Engineer: The target is a PadR family transcriptional regulator from Actinoplanes rishiriensis.

Target sequence: MQRVDTTQLLKGVLDLAVLAVLRDEDGYGYDILRRLRAAGLDDVGDASVYGTLRRLFNAGFLNTYVVPSDEGPHRKYYALNAAGRAELQRSGKIWQGFASIMEDLLRDRGAA

Starting nanobody: EVQLVESGGGLVQAGGSLRLSCVASGIIISDDDFAWYRQPPGNERDWVATILSGSTTYADSVKGRFTVSRDNAKNTLYLQMNSLEPEDTATYYCWDLQVEIWGQGTLVTVSS

A model of the two together, with the target as the first chain:
Amino acid sequence: MQRVDTTQLLKGVLDLAVLAVLRDEDGYGYDILRRLRAAGLDDVGDASVYGTLRRLFNAGFLNTYVVPSDEGPHRKYYALNAAGRAELQRSGKIWQGFASIMEDLLRDRGAA
Amino acid sequence: EVQLVESGGGLVQAGGSLRLSCVASGIIISDDDFAWYRQPPGNERDWVATILSGSTTYADSVKGRFTVSRDNAKNTLYLQMNSLEPEDTATYYCWDLQVEIWGQGTLVTVSS
């Protein structure tokens, strides 16, 4: 039972969340999904993560490489490049400012 | 929805040839990297070949006999298998490295 407005917010949050996860460590799609869920984004689906990775890669924020595996299929790993690190910093600052504004607005209304 | 559907498997005598197809839907095949794997009866999946943008690599056991190609107009990946041997008997799968999905598989049986 999800609302349409929540879907739009998740879109913007998901891009930033994926960049943040990749700043800590390179990862492949399912690995990144697991890390997002462990951080509390339980409702994120695999299709959303794969779409986000494709979007961020096409925007020039990610490098990729293939890692052979003895225990499963070869995996495509994603890594932030310099542009991706800059985008994470830029988008992170915008989010922090937005979150601060929303906290102030909600506190003032709830205190009344 | 992303789907990969393999076909073209069947029974063939040693020394024969088969061409397997992997038809993609929900993605554009020219945008992604792919691999072929095979699973012999009672065994784990083995890597057969990988097709990346601009390059193709093969397992030593199939070099010179197998060729991977794409038909972008049909959104289809092919595995051409020549000089088939009984040890090539397996279920063959295609794997999309970007969206991390397997096809259903197609069974190839090579009789002596």
């Amino acid at each position: 039972m999800q609302r349409v407005d929540t879907t739009q917010l998740l879109k913007g949050v998901l891009d930033l969340a994926v960049l943040a996860v990749l700043r800590d460590e390179d990862g492949y799609g399912y690995d990144i999904l697991r890390r997002l869920r462990a951080a509390g984004l339980d409702d994120v689906g695999d299709a959303s993560v794969y779409g986000t990775l494709r979007r961020l890669f096409n925007a020039g924020f990610l490098n990729t490489y293939v890692v052979p595996s003895d225990e499963g299929p070869h995996r495509k790993y994603y890594a932030l490049n310099a542009a991706g690190r800059a985008e994470l910093q830029r988008s992170g600052k915008i989010w922090q400012g937005f979150a601060s504004i929303m906290e102030d607005l909600l506190r003032d209304r709830g205190a009344a | 929805e992303v789907q990969l559907v393999e076909s073209g498997g069947g029974l063939v005598q040693a020394g024969g040839s088969l061409r397997l197809s992997c038809v993609a839907s929900g993605i554009i095949i020219s945008d992604d990297d792919f691999a072929w794997y095979r699973q012999p009866p009672g065994n784990e999946r083995d890597w057969v070949a990988t097709i990346l943008s601009g390059s193709t690599t093969y397992a030593d056991s199939v070099k010179g006999r197998f060729t991977v190609s794409r038909d972008n107009a049909k959104n289809t990946l092919y595995l051409q298998m020549n000089s088939l041997e009984p040890e090539d008997t397996a279920t063959y799968y295609c794997w999309d490295l970007q969206v991390e999905i397997w096809g259903q598989g197609t069974l190839v049986t090579v009789s002596s």

All structures and effects on binding here are computed by a model, not measured.

With residues numbered sequentially along each chain, what does the binder's L52I/V99F do in the first round?

Analyst: L52 in CDR2 grazes target V66, and V99 in CDR3 rests against target Y50. The variant scores far below the start. It has no reliable pose, so contacts cannot tell us which swap is responsible.

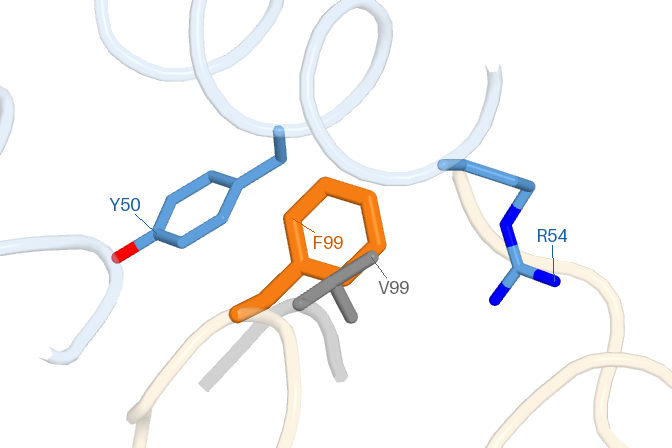
V99F near target Y50 and R54, with the old side chain gray, the new one orange and target residues blue. Here and below, any dashes link polar atoms that lie close in one sampled model; some don't hold up in repeat predictions, and the text doesn't count them.

Engineer: What about D31P/L97G?

Analyst: D31 in CDR1 only brushes target R54, while L97 in CDR3 leans on target V66. The calculation strongly disfavors the pair and finds no convincing placement. Glycine may give up useful hydrophobic contact, or proline may strain CDR1.

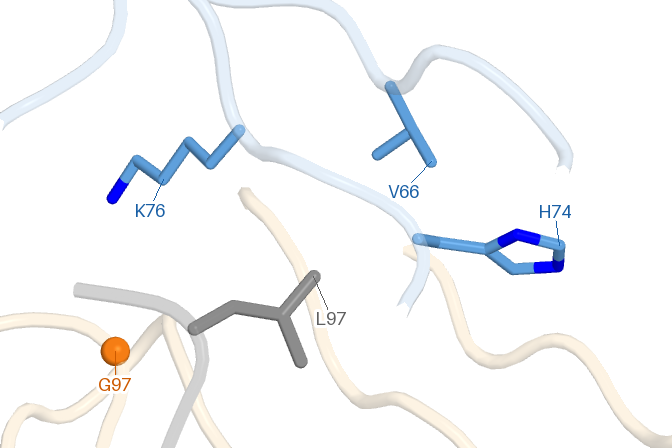
L97G beside target V66, H74 and K76.

Engineer: And D31T/L97P, at the same positions?

Analyst: Again the old residues meet target R54, faintly, and V66. This comes out far behind, with an uncertain pose. Proline restricts the backbone and could distort CDR3.

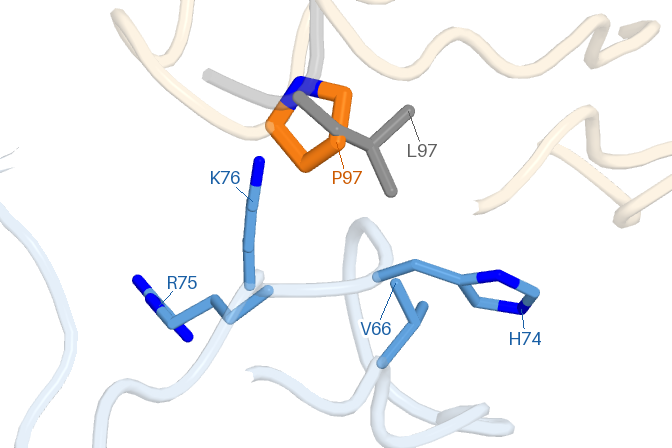
L97P with target V66, H74, R75 and K76.

Engineer: How does V99F/E100Q fare?

Analyst: Both old residues touch target Y50. E100 also hydrogen-bonds to that tyrosine and the target's G29 and Y30 backbone, and forms a salt bridge with its R75. The prediction puts the variant far behind and cannot place it confidently. Glutamine keeps glutamate's shape without its charge, a plausible cost beside arginine, though V99F may contribute.

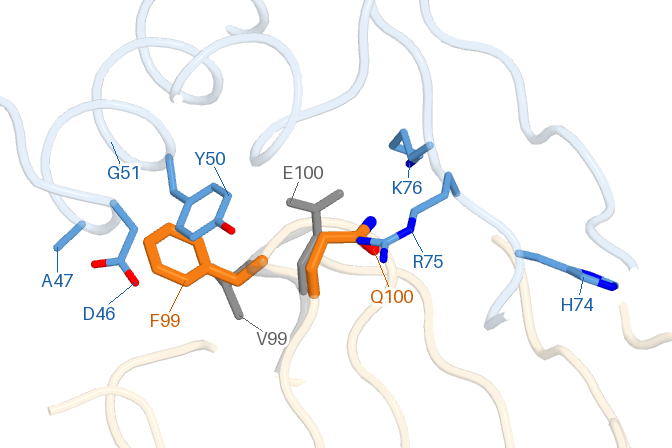
V99F/E100Q overlaid on the earlier pose, near target Y50, H74 and R75.

Engineer: What happens with D32S/L97Y?

Analyst: D32 in CDR1 makes a salt bridge to target R54, and L97 lies against target V66. These swaps are heavily disfavored, leaving no dependable pose. Serine lacks the charge, and tyrosine may fit poorly in leucine's space.

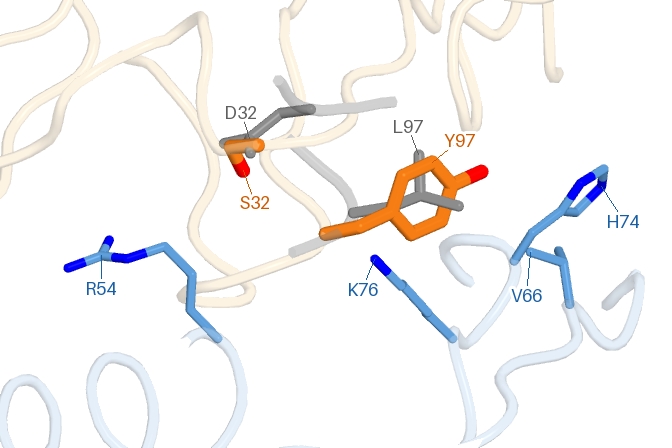
D32S/L97Y with target R54, V66, H74 and K76.

Engineer: And D33G/L97A?

Analyst: D33 in CDR1 pairs with the charge of target K76, while L97 supplies the V66 contact. The result scores far below the start, which remains the running best. No clear pose emerges, but both replacements are probably too small to preserve those interactions.

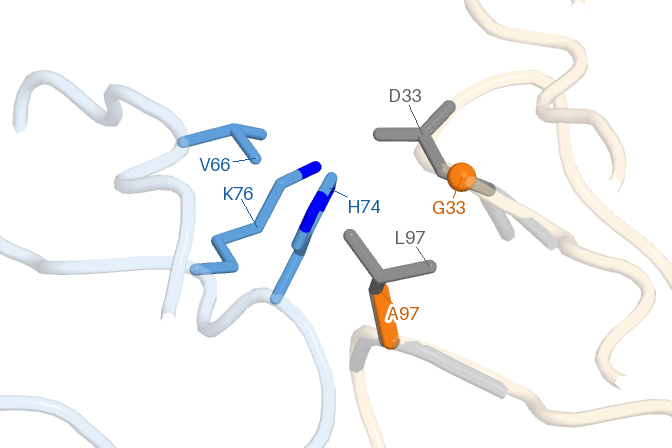
D33G/L97A superimposed on the earlier pose, beside target V66, H74 and K76.

Engineer: What does I28N/T57D do?

Analyst: Neither I28 in CDR1 nor T57 in CDR2 touches the target consistently. The pair comes out ahead and becomes the running best. The new residues make no lasting contact either, but binder framework residue Y37 gains a hydrogen bond to target H74, and L97 now reaches target H74 and K76. The effect may be indirect; the contacts don't explain how it arises.

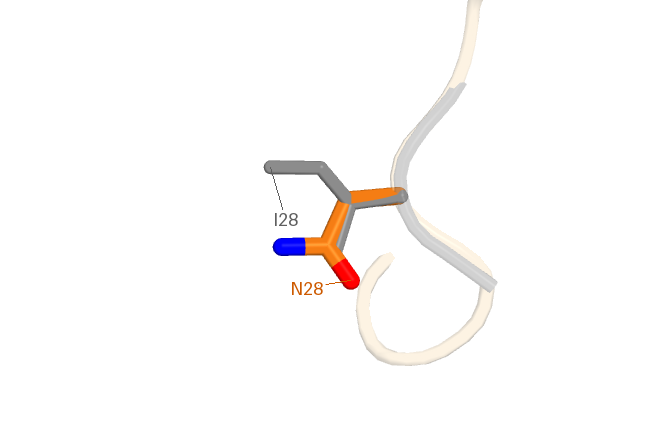
I28N, with no target residue near enough to draw.

Engineer: Building on that, how about D31H/W95Y?

Analyst: D31 skims target R54. W95 in CDR3 sits against target P73 and R75 and hydrogen-bonds to the H74 backbone between them. The variant falls far behind the running best, without a trustworthy pose. Tyrosine may be unable to match tryptophan's broad ring and hydrogen-bond geometry, although that swap isn't isolated.

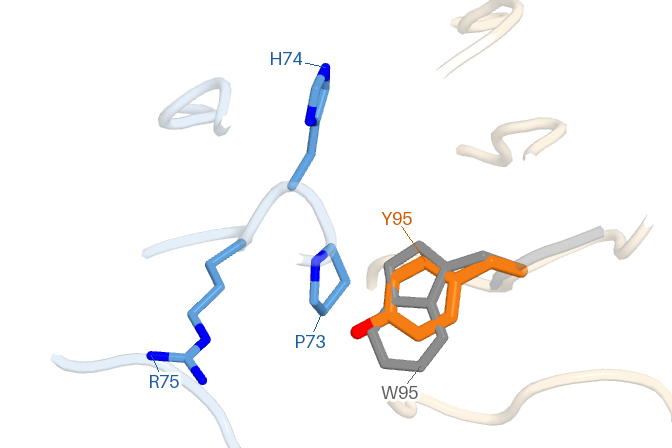
W95Y against target P73, H74 and R75.

Engineer: What about L97S/V99L?

Analyst: L97 now contacts target V66, H74 and K76, and V99 meets target Y50. The calculation disfavors this by a wide margin and settles on no pose. Small, polar serine probably cannot fill leucine's place.

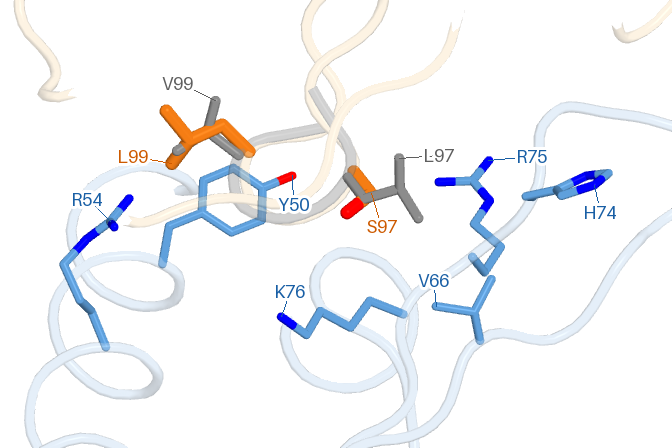
L97S/V99L laid over the earlier pose, with target Y50, V66, H74 and K76.

Engineer: And D32N/L52P?

Analyst: D32 holds the salt bridge to target R54, and L52 lightly touches target V66. This scores far below the running best. N32 merely grazes R54, and P52 has no stable contact. Binder D31 takes over the bridge and V99's backbone bonds to target Y50, but the binder loses contacts with target H74, R75 and K76. The swaps may shift how it sits.

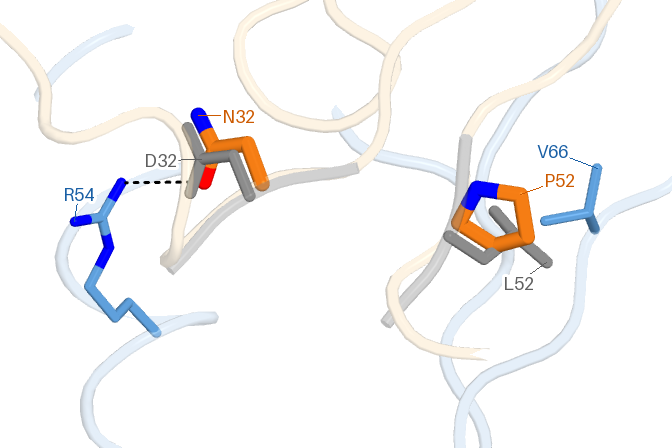
D32N/L52P near target R54 and V66.

Engineer: How does Q98D/V99A do?

Analyst: Q98 in CDR3 lies along target K76, and V99 against target Y50. The calculation favors the pair, so both carry forward. D98 adds a salt bridge to K76 and touches Y50, which A99 still reaches. Binder I27 and D32 also gain contact with Y50, while E100 loses it and L97 leaves K76. The added charge pairing is a likely help, though the swaps cannot be separated.

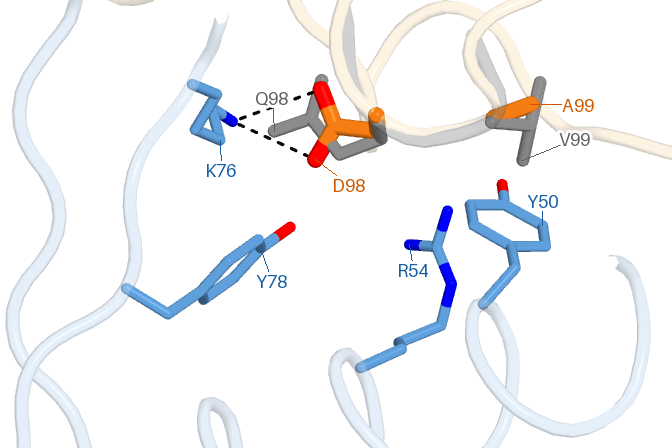
Q98D/V99A among target Y50, R54, K76 and Y78.

Engineer: What comes of D32R/L97T?

Analyst: D32 now hydrogen-bonds to target Y50 besides bridging to R54, and L97 touches target V66 and H74. The design lands far behind, its placement unresolved. Arginine would be expected to repel R54, and threonine offers less hydrophobic surface than leucine.

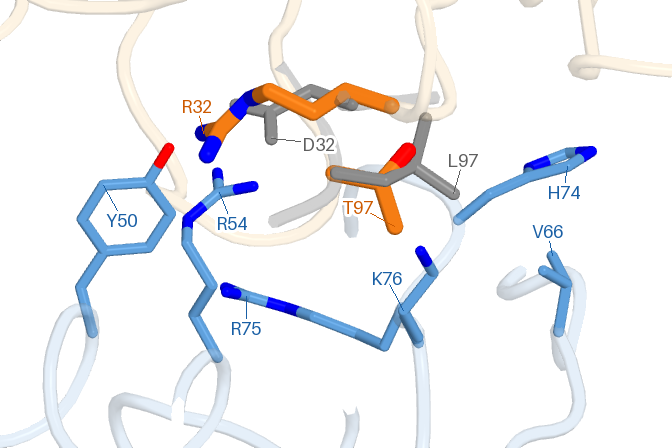
D32R/L97T overlaid on the earlier pose, with target Y50, R54, V66 and H74.

Engineer: And I27T/A99W?

Analyst: I27 in CDR1 and A99 both rest on target Y50. This scores above the running best and replaces it. W99 lies against Y50, while T27 just brushes target R54. Binder E100 regains Y50 and L97 regains target K76, as D32 and D98 let go of Y50. Broad aromatic contact may help, though T27 could share the credit. Since tryptophan fits here, bulk alone is unlikely to explain the V99F rounds.

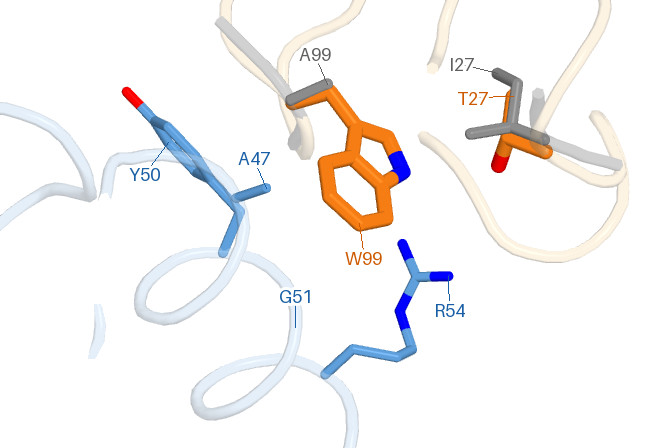
I27T/A99W with target A47, Y50, G51 and R54.

Engineer: What does L97P/D98S do from there?

Analyst: L97 nestles among target V66, H74 and K76, and D98 now bridges to both target R54 and K76. The pair is strongly disfavored. P97 scarcely reaches H74 and K76, and S98 offers only a hydrogen bond to K76. Lost packing and charge pairing probably outweigh gains such as W99 touching R54.

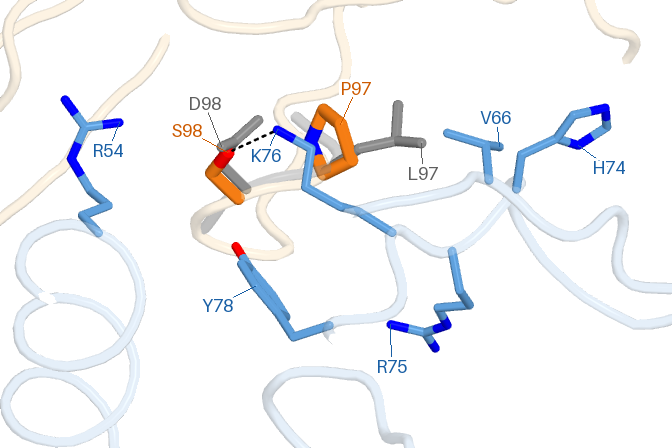
L97P/D98S beside target R54, V66, H74 and K76.

Engineer: How about W95M/W99E?

Analyst: W95 spans target P73 to R75, and W99 covers target Y50. The variant comes out far behind in the prediction. M95 keeps only P73, and E99 trades Y50 for a salt bridge with target R54, which binder D98 loses. Relocating a bridge apparently cannot make up for the lost ring contacts.

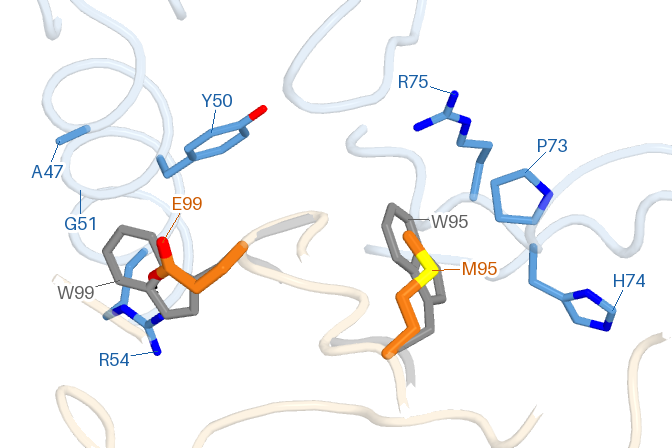
W95M/W99E with target Y50, R54, P73, H74 and R75.

Engineer: And L97N/E100Y?

Analyst: L97 meets target V66, H74 and K76, while E100 bonds to the target's Y30 backbone, Y50 and R75. This scores far below the running best, with no credible pose. Tyrosine cannot supply the salt bridge, and asparagine may be too polar for leucine's site.

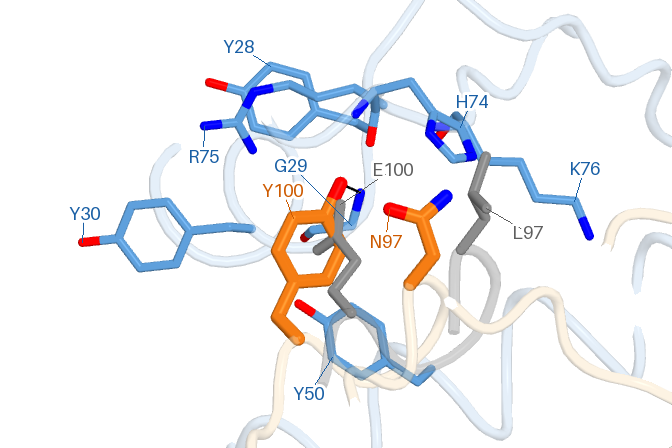
L97N/E100Y near target Y30, Y50, H74, R75 and K76.

Engineer: What about D33Q/L97H?

Analyst: D33 is salt-bridged to target K76, which L97 touches along with V66 and H74. The calculation heavily disfavors the pair, and the pose is in doubt. Removing the charge and introducing a polar ring could both hurt.

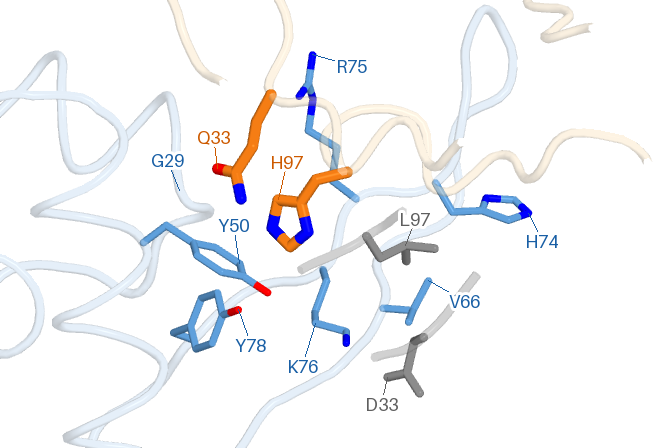
D33Q/L97H with target V66, H74, K76 and Y78.

Engineer: Which design is best overall?

Analyst: The one carrying I27T/I28N/T57D/Q98D/V99W. It scores far above the start, and its interface is predicted with confidence.

Final sequence: EVQLVESGGGLVQAGGSLRLSCVASGTNISDDDFAWYRQPPGNERDWVATILSGSTDYADSVKGRFTVSRDNAKNTLYLQMNSLEPEDTATYYCWDLDWEIWGQGTLVTVSS

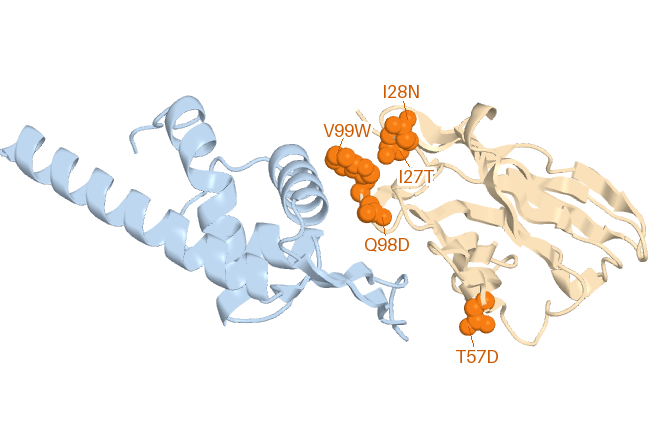
The final complex, with the target pale blue, the binder pale orange and side chains that differ from the start as orange spheres.

Engineer: So what does this target want from a binder?

Analyst: The predictions favor acidic side chains facing its positive charges: binder D32 at target R54, D33 at K76, D98 between the two, and E100 at R75, where it also hydrogen-bonds to Y50 and the Y30 backbone.

They also favor rings and hydrophobic packing. Binder W99 covers target Y50, while W95 and framework Y37, W47 and W102 gather around the target's P73–H74 loop. Binder L52 and L97 meet target V66. Every replacement of L97 comes out far behind, though always alongside another swap, so leucine is the safest choice. Polar T27, N28 and D57 belong to favored pairs, but their roles remain unclear.

The changes to avoid, by these predictions, are neutralizing or reversing the interface acids, shrinking W95, and putting proline in the binding loops.